# Shaping a minibinder for a Thoeris anti-defense 2-like protein

The site on this Thoeris anti-defense 2-like domain-containing protein poses a mixed chemical problem. Its strands display aromatic and aliphatic side chains, with charged groups and exposed backbone close by. A binder has to cover the oily surfaces while making up for the water it strips from the polar ones.

Target sequence: MSKQFFIGLKMVIADAMTRGDYNEYRGWELPDNEIHLANEPGYLVEYVDTEDQNHPNHGGYISWSPATVFNDAYKSSGEMSFGMAIAAARAGFKISRSGWNGAGMFAYIVPANSYPAQTATIASSFADDMVPYKEYWALYTGDKEVATWAPSGSDSLANDWRIHES

Starting minibinder, 63 residues: SLPGWTPFPLDSLREALRISRRLWANGIEHQLSPAPPVDGRPRFRVDVLERDAALVRRFIEER

Folding the sequences together gives this model.
């Protein structure tokens, strides 16, 4: 049976915690061959997309990750790749870059839906006057207007994406 | 908050993502935002159009 290659992206809650502190939090003792690793930096990571609870203080499944592994896989707001920012936008968050010059600018996804025709040009193309739109990117501009948005190449490759708080 | 929009507080990322998935599946326009933390725990807010507020309240109360 052959294995397949997969790529994934998750949003998690995490709290900085050494390996030793995590084991203490779980009520576990480190195995004798791991006692020397008690001060290894890492994170308590809670996966929120599962019903499998394994600790009463957490609604999701918790585990511990070494800091190097965690920092390779997850970024906080302000350090996100565009792929991570898209995942946030698909949840309904507004996103922006630290490098954008316009104060208060943010992008967001408008979900697919049907709306009454907003222009005479399109009204004749739909018998019921309801225009079905696919989802699209919108940009709240620095001049407080909304435009459709197409990410630039530099936006797509940036790592300074953040969840916009307004 | 936005005029014509109703805010709903959400207590966790788990709830935020659960509600977001339901809203997307139903084509309901929404905006999700971080809210001030409580006892060091992240909090969230979802804003929806007033016409959708009754439905979204039901989704939130359905645990």
């Amino acid at each position: 049976m052959s294995k397949q290659f997969f790529i994934g992206l998750k949003m998690v809650i995490a709290d900085a915690m050494t390996r030793g502190d995590y084991n203490e939090y779980r009520g576990w003792e480190l195995p004798d061959n791991e006692i020397h690793l008690a001060n290894e930096p890492g994170y308590l990571v809670e996966y929120v997309d599962t019903e499998d609870q394994n600790h009463p203080n957490h609604g999701g499944y918790i585990s511990w990750s070494p800091a190097t592994v965690f920092n390779d896989a997850y970024k906080s707001s302000g350090e996100m790749s565009f792929g991570m920012a898209i995942a946030a936008a698909r949840a309904g968050f507004k996103i922006s870059r630290s490098g954008w010059n316009g104060a208060g600018m943010f992008a967001y996804i408008v979900p697919a839906n049907s709306y009454p025709a907003q222009t005479a040009t399109i009204a004749s193309s739909f018998a019921d006057d309801m225009v079905p739109y696919k989802e699209y990117w919108a940009l709240y501009t620095g001049d407080k207007e909304v435009a459709t948005w197409a990410p630039s190449g530099s936006d797509s490759l940036a790592n300074d994406w953040r969840i916009h708080e307004s | 908050s936005l005029p014509g929009w109703t805010p709903f507080p959400l207590d966790s990322l788990r709830e935020a993502l659960r509600i977001s998935r339901r809203l997307w599946a139903n084509g309901i326009e929404h905006q999700l935002s971080p809210a001030p933390p409580v006892d060091g725990r992240p909090r969230f807010r979802v804003d929806v159009l007033e016409r959708d507020a009754a439905l979204v309240r039901r989704f939130i109360e359905e645990r």

Every structure and outcome here is computed, and none is confirmed by experiment. Each mutant is made from the best design so far and compared with it.

## Serine 33 to isoleucine

Changing serine 33 to isoleucine, in the binder's second strand, is predicted to be tolerated. Serine only grazes target Phe93, and isoleucine merely brushes that ring and target Glu165. The added hydrocarbon apparently finds little to bury itself against, and serine stays.

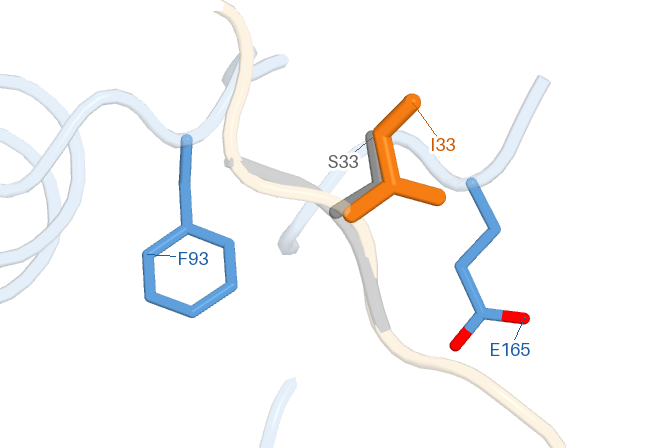
Serine 33 to isoleucine, with the old side chain gray, the new one orange, and target Phe93 and Glu165 blue. Only one of the repeated predictions is pictured each time, with dashes for its possible hydrogen bonds; only those that persist from model to model count as bonds in the text.

## Tryptophan 24 to glutamine

In the binder's first helix, tryptophan 24 to glutamine is predicted to be advantageous. Tryptophan hydrogen-bonds to the backbone of target Arg90 and lies against target Arg90, Ile109 and Pro111. Glutamine keeps the hydrogen bond but gives up the packing, and the backbone of binder Gly27 loses its bond to target Asn113.

These losses do not explain an improvement, although a slimmer, flexible amide may reach the target backbone more comfortably than an indole. Gln24 is carried forward.

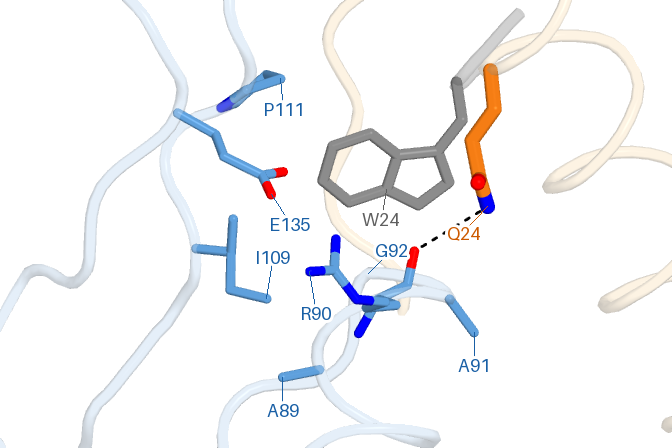
Tryptophan 24 to glutamine, with target residues including Arg90, Ile109 and Pro111.

## Leucine 32 to phenylalanine

The substitution of leucine 32 to phenylalanine is predicted to be severely damaging. From the second strand, leucine nestles against target Ala91, Gly92 and Phe93, while its backbone pairs with that of Gly92. The mutant cannot be placed reliably on the target, so its contacts are unknown. Backbone pairing needs a close approach, which a rigid ring plausibly obstructs. Leucine is retained.

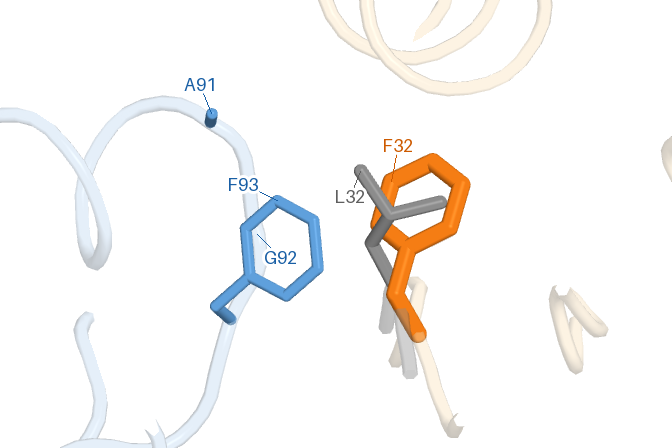
Leucine 32 to phenylalanine, beside target Ala91, Gly92 and Phe93.

## Arginine 21 to tyrosine, arginine 41 to lysine, proline 42 to glutamine

Together, arginine 21 to tyrosine, arginine 41 to lysine and proline 42 to glutamine are predicted to be highly damaging, and all are discarded. Beforehand, the binder's helical Arg21 just reaches target Asp49, while its loop residues Arg41 and Pro42 respectively skim target Asn57 and rest on target Ile13. No dependable complex emerges afterward. Removing a positive charge near aspartate or loosening the loop could matter, but the effects cannot be separated.

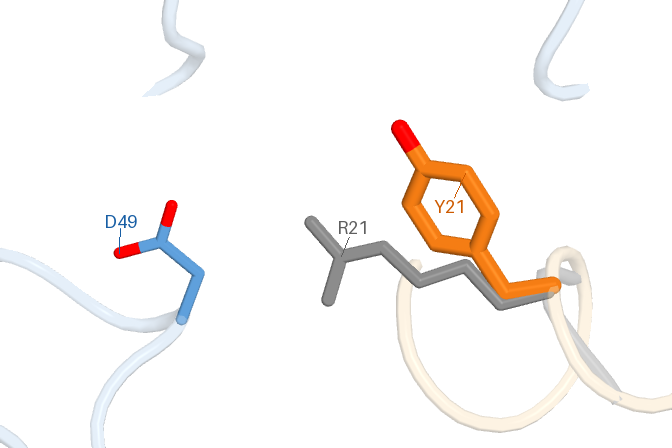
Arginine 21 to tyrosine near target Asp49, with the mutant laid onto the earlier design's pose.

## Glutamate 29 to lysine

A charge reversal in a binder loop, glutamate 29 to lysine, is predicted to be damaging. Glutamate leans on target Pro111, whereas lysine finds no lasting partner. Binder Gln24 and His30 also lose their hydrogen bonds to the backbone of target Arg90 and Ala91, and binder Leu32 comes away from Ala91. The substitution seems to unsettle a whole edge of the interface, so glutamate remains.

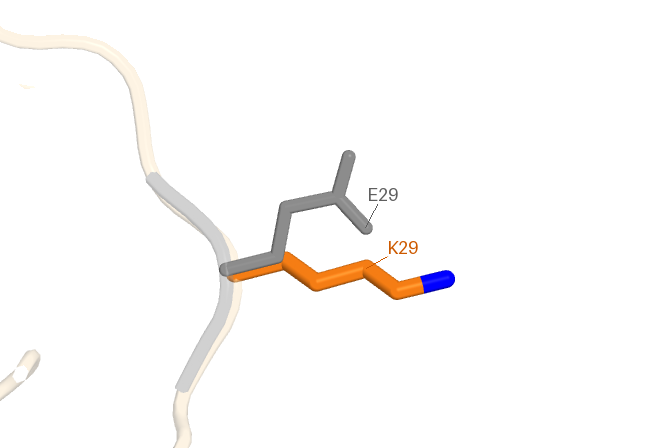
Glutamate 29 to lysine, with the old binder laid onto the new pose.

## Leucine 17 to isoleucine

The prediction for leucine 17 to isoleucine, in the first helix, is that it is damaging. Both isomers contact target Met11, and the mutant even gains a salt bridge from binder Arg21 to target Asp49, so the contacts leave the result unexplained. Isoleucine branches next to the backbone, which may suit the helix less well. Leucine is kept.

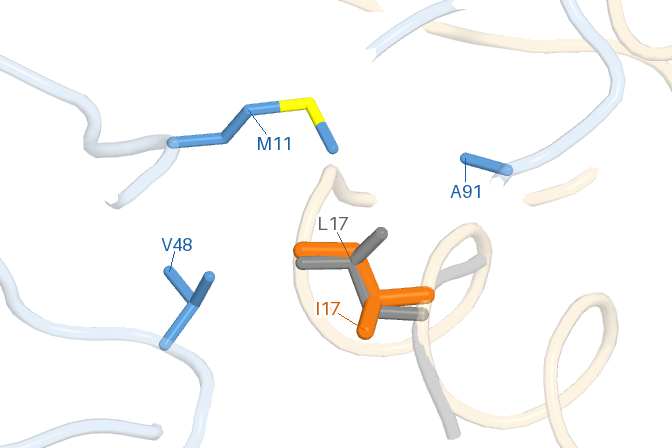
Leucine 17 to isoleucine, with target Met11, Val48 and Ala91.

## Proline 34 to tyrosine

Taking proline 34 to tyrosine is predicted to be tolerated, without benefit. In the second strand, proline touches target Phe93, Ile163 and Glu165, and tyrosine holds only the last two. There seems to be room for a ring, but it picks up no new partner and is not adopted.

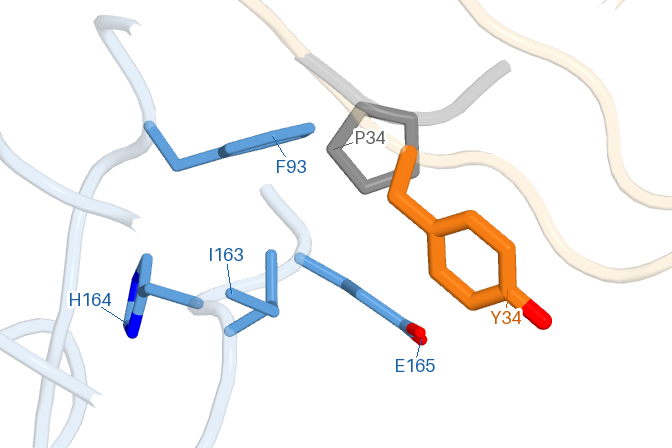
Proline 34 to tyrosine, with target Phe93, Ile163, His164 and Glu165.

## Leucine 17 to phenylalanine, arginine 21 to lysine, glutamate 29 to valine

This mutant combines leucine 17 to phenylalanine, arginine 21 to lysine and glutamate 29 to valine, and is predicted to be very damaging. The original residues respectively meet target Met11, graze Asp49 and lie on Pro111, while their replacements have no trustworthy placement. Crowding by the ring or loss of the loop carboxylate might be responsible, though neither is tested alone here. None is kept.

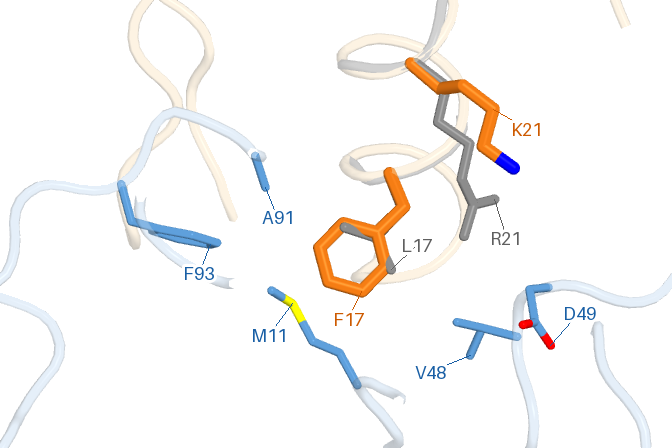
Leucine 17 to phenylalanine and arginine 21 to lysine, laid onto the earlier pose, with target Met11, Val48, Asp49, Ala91 and Phe93.

## Leucine 13 to alanine, leucine 17 to phenylalanine, serine 33 to tyrosine

Made at once, leucine 13 to alanine, leucine 17 to phenylalanine and serine 33 to tyrosine are predicted to be severely damaging. Binder Leu13, on the first helix, covers target Met11, Val12, Ile13 and Val48. Binder Leu17 shares Met11, and binder Ser33 is peripheral. Alanine is probably too short to cover that hydrophobic patch, but the mutant's position is uncertain and either new ring could contribute. The set is dropped.

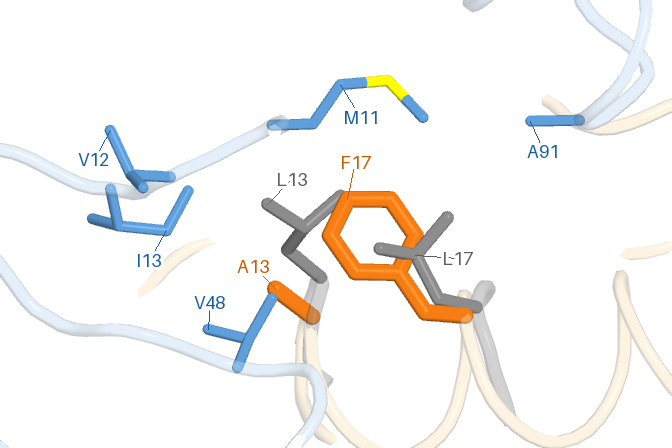
Leucine 13 to alanine and leucine 17 to phenylalanine, with target Met11, Val12, Ile13, Val48 and Ala91.

## Glutamine 31 to methionine

On the second strand, glutamine 31 to methionine is predicted to be strongly advantageous. Glutamine lies against target Lys94 alone, while methionine also reaches target Phe106 and Tyr108. A flexible thioether probably suits these rings and lysine's hydrocarbon stem better than an amide, which is costly to remove from water.

Elsewhere, binder Leu2 gains target Tyr140, binder Leu13 gains target Phe93, and binder Leu17 trades target Met11 for Ala91. Binder Glu29 leaves target Pro111, and binder His30 loses its bond to target Ala91. Met31 joins Gln24 in the best design so far.

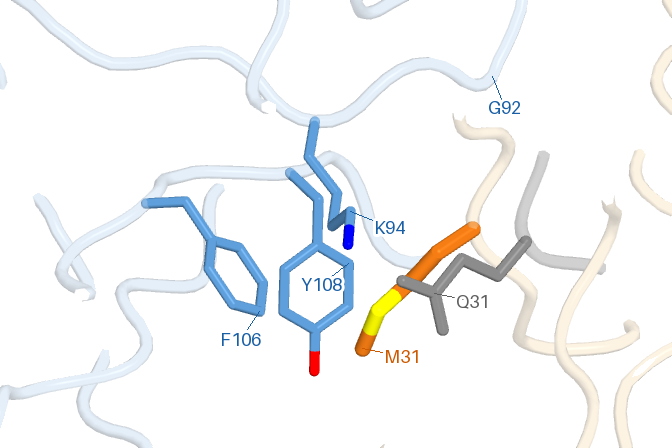
Glutamine 31 to methionine, with target Gly92, Lys94, Phe106 and Tyr108.

## Leucine 32 to methionine

Changing leucine 32 to methionine is predicted to be damaging. Methionine preserves the backbone bond to target Gly92 and the packing against Gly92 and Phe93. However, the contacts just acquired by binder Leu2, Leu13 and Leu17 disappear, while binder Ser20 settles against target Ala91. Given the phenylalanine result too, leucine's compact, branched shape may set how the binder sits. Leucine stays.

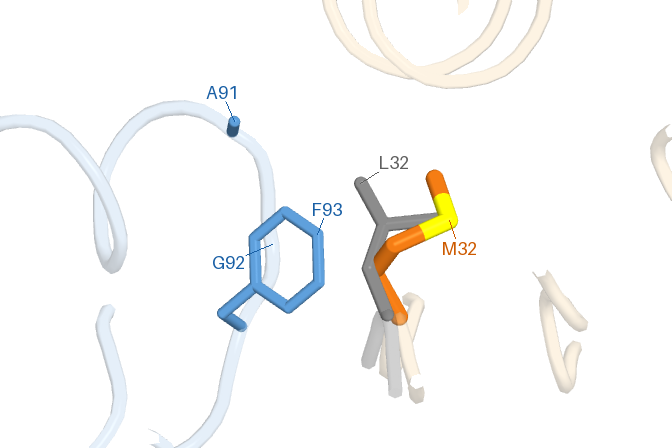
Leucine 32 to methionine, beside target Ala91, Gly92 and Phe93.

## Glutamine 24 to methionine, leucine 32 to glutamate, phenylalanine 44 to aspartate

The combination of glutamine 24 to methionine, leucine 32 to glutamate and phenylalanine 44 to aspartate is predicted to be highly damaging and is set aside. Binder Leu32 and third-strand Phe44 both press on target Phe93, and binder Gln24 bonds to the backbone of target Arg90. The mutant yields no credible arrangement. Burying two carboxylates beside an aromatic ring is likely to be costly, and methionine lacks glutamine's hydrogen-bond donor, but their separate shares are unknown.

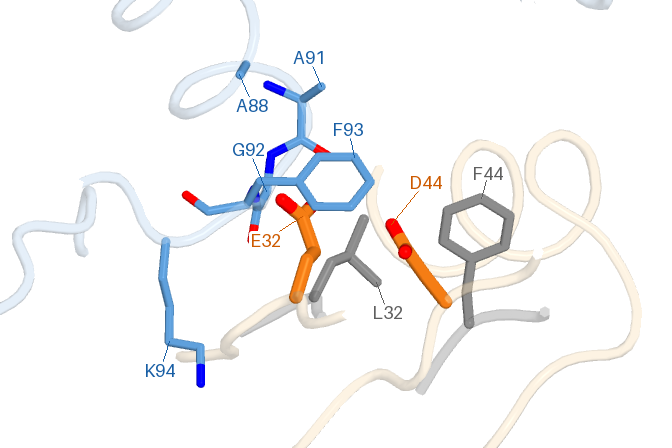
Leucine 32 to glutamate and phenylalanine 44 to aspartate, laid onto the earlier pose, with target residues including Gly92, Phe93 and Lys94.

## Isoleucine 19 to leucine

In the first helix, isoleucine 19 to leucine is predicted to be neutral. Neither side chain engages the target consistently, which probably explains the indifference. The salt bridge from binder Arg21 to target Asp49 appears again without evident benefit, and isoleucine is retained.

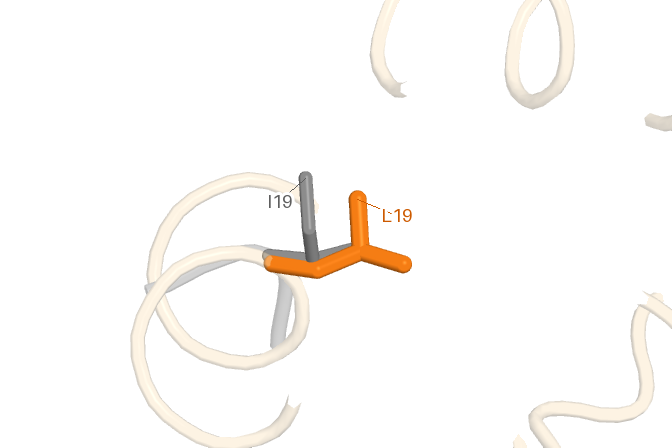
Isoleucine 19 to leucine, with no target residue near enough to draw.

## Leucine 17 to methionine

The substitution of leucine 17 to methionine is predicted to be tolerated. Leucine rests on target Ala91, whereas methionine only skims target Val48 and Asp49. Binder Arg21 gains its salt bridge, and binder Leu32 adds a backbone bond to target Lys94, perhaps offsetting the lost packing. Unlike isoleucine, methionine is unbranched near the backbone, which fits the earlier suggestion about the helix. The best design so far is unchanged.

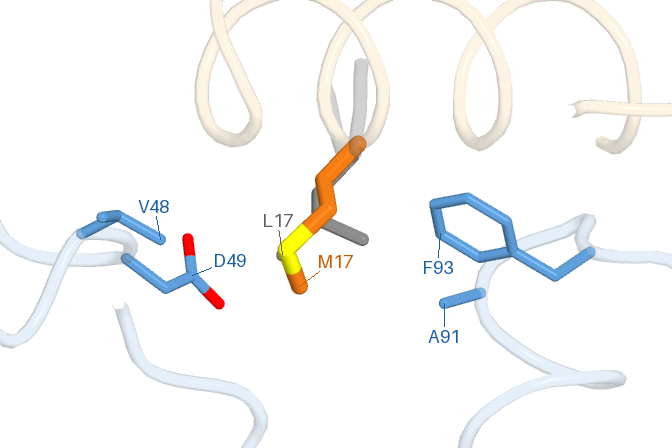
Leucine 17 to methionine, with target Val48, Asp49, Ala91 and Phe93.

## Aspartate 11 to glutamate, proline 42 to methionine, leucine 49 to arginine

As a group, aspartate 11 to glutamate, proline 42 to methionine and leucine 49 to arginine are predicted to be advantageous. In the binder's loops, position 11 still has no steady partner, and Met42 takes over proline's contact with target Ile13. On the third strand, Arg49 brushes target Tyr108, where leucine makes no lasting contact.

The salt bridge from binder Arg21 to target Asp49 forms, as does the backbone bond from binder Leu32 to target Lys94. Binder Leu13, Leu17 and Ser33 lose their respective contacts with target Met11, Ala91 and Lys94. The binder may be reseating itself, but no single substitution can take the credit. All three are carried forward.

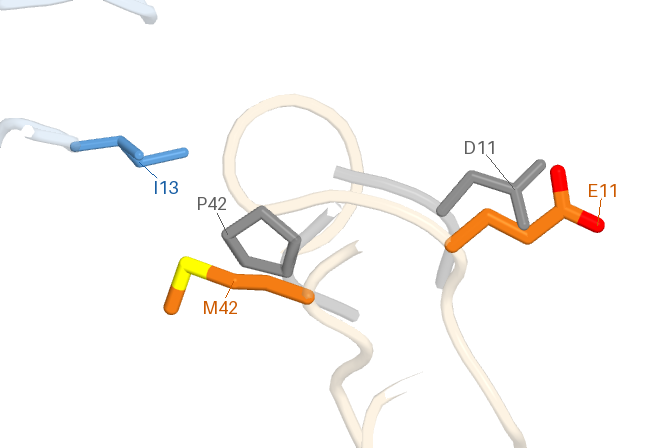
Proline 42 to methionine and aspartate 11 to glutamate, with target Ile13.

## Glutamate 29 to asparagine

Converting glutamate 29 to asparagine is predicted to be severely damaging. By now this loop glutamate hydrogen-bonds to target Tyr108 and lies along Tyr108 and Val110, whereas asparagine scarcely reaches target Pro111. The binder shifts: its Leu13 exchanges target Phe93 for Met11 and Val12, its Arg14 gains target Val48, and its Leu2 and Arg21 lose target Tyr140 and Asp49. Since lysine also does harm, glutamate's combination of reach and negative charge probably matters. It is kept.

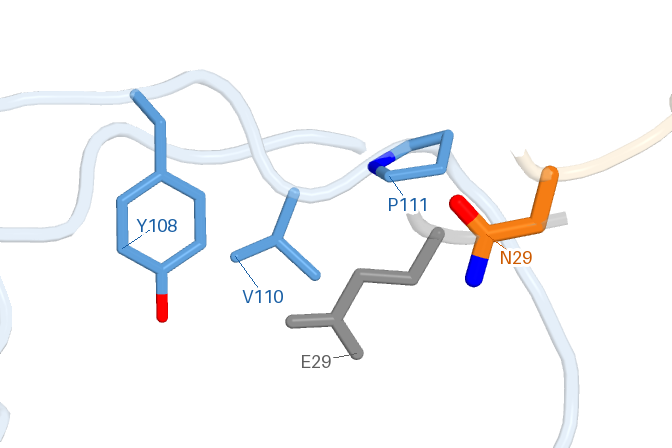
Glutamate 29 to asparagine, with target Tyr108, Val110 and Pro111.

## The resulting design

The best design overall carries Glu11, Gln24, Met31, Met42 and Arg49. It is predicted to be far better than the start, and its interface is modelled with confidence.

Final sequence: SLPGWTPFPLESLREALRISRRLQANGIEHMLSPAPPVDGRMRFRVDVRERDAALVRRFIEER

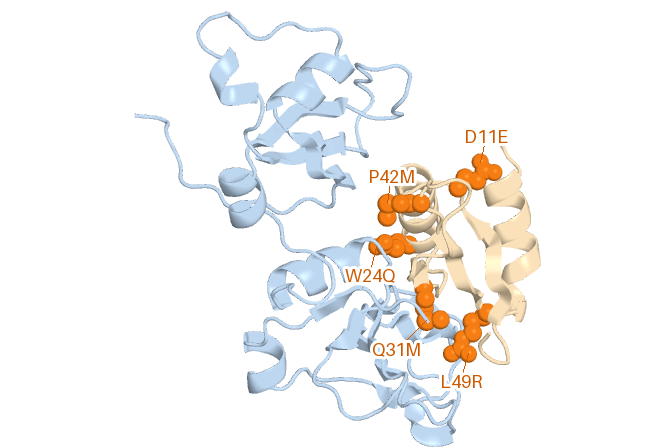
The final complex, with the target pale blue, the binder pale orange, and side chains that differ from the start as orange spheres.

## What this target wants from a binder

The predictions favor a binder strand that pairs with the backbone of target Gly92 and Lys94. On it, Leu32 fits against target Phe93, and a flexible, nonpolar Met31 spans target Lys94, Phe106 and Tyr108. Binder Leu13 and Phe44 add hydrophobic cover around Phe93, although neither is varied alone, and binder Leu2, Pro34 and Met42 extend the packing.

Around this core, the models favor polar groups: binder Glu29 for target Tyr108, and glutamine over tryptophan at binder position 24 for the backbone of target Arg90. Binder Arg14 and Arg21 meet target Glu51 and Asp49, though the latter bridge also appears in mutants that bring no gain.

The predictions argue against phenylalanine or methionine at binder position 32, lysine or asparagine at 29, and isoleucine at 17. More tentatively, since the evidence comes from combined substitutions, they discourage shrinking binder Leu13 or placing acids against target Phe93.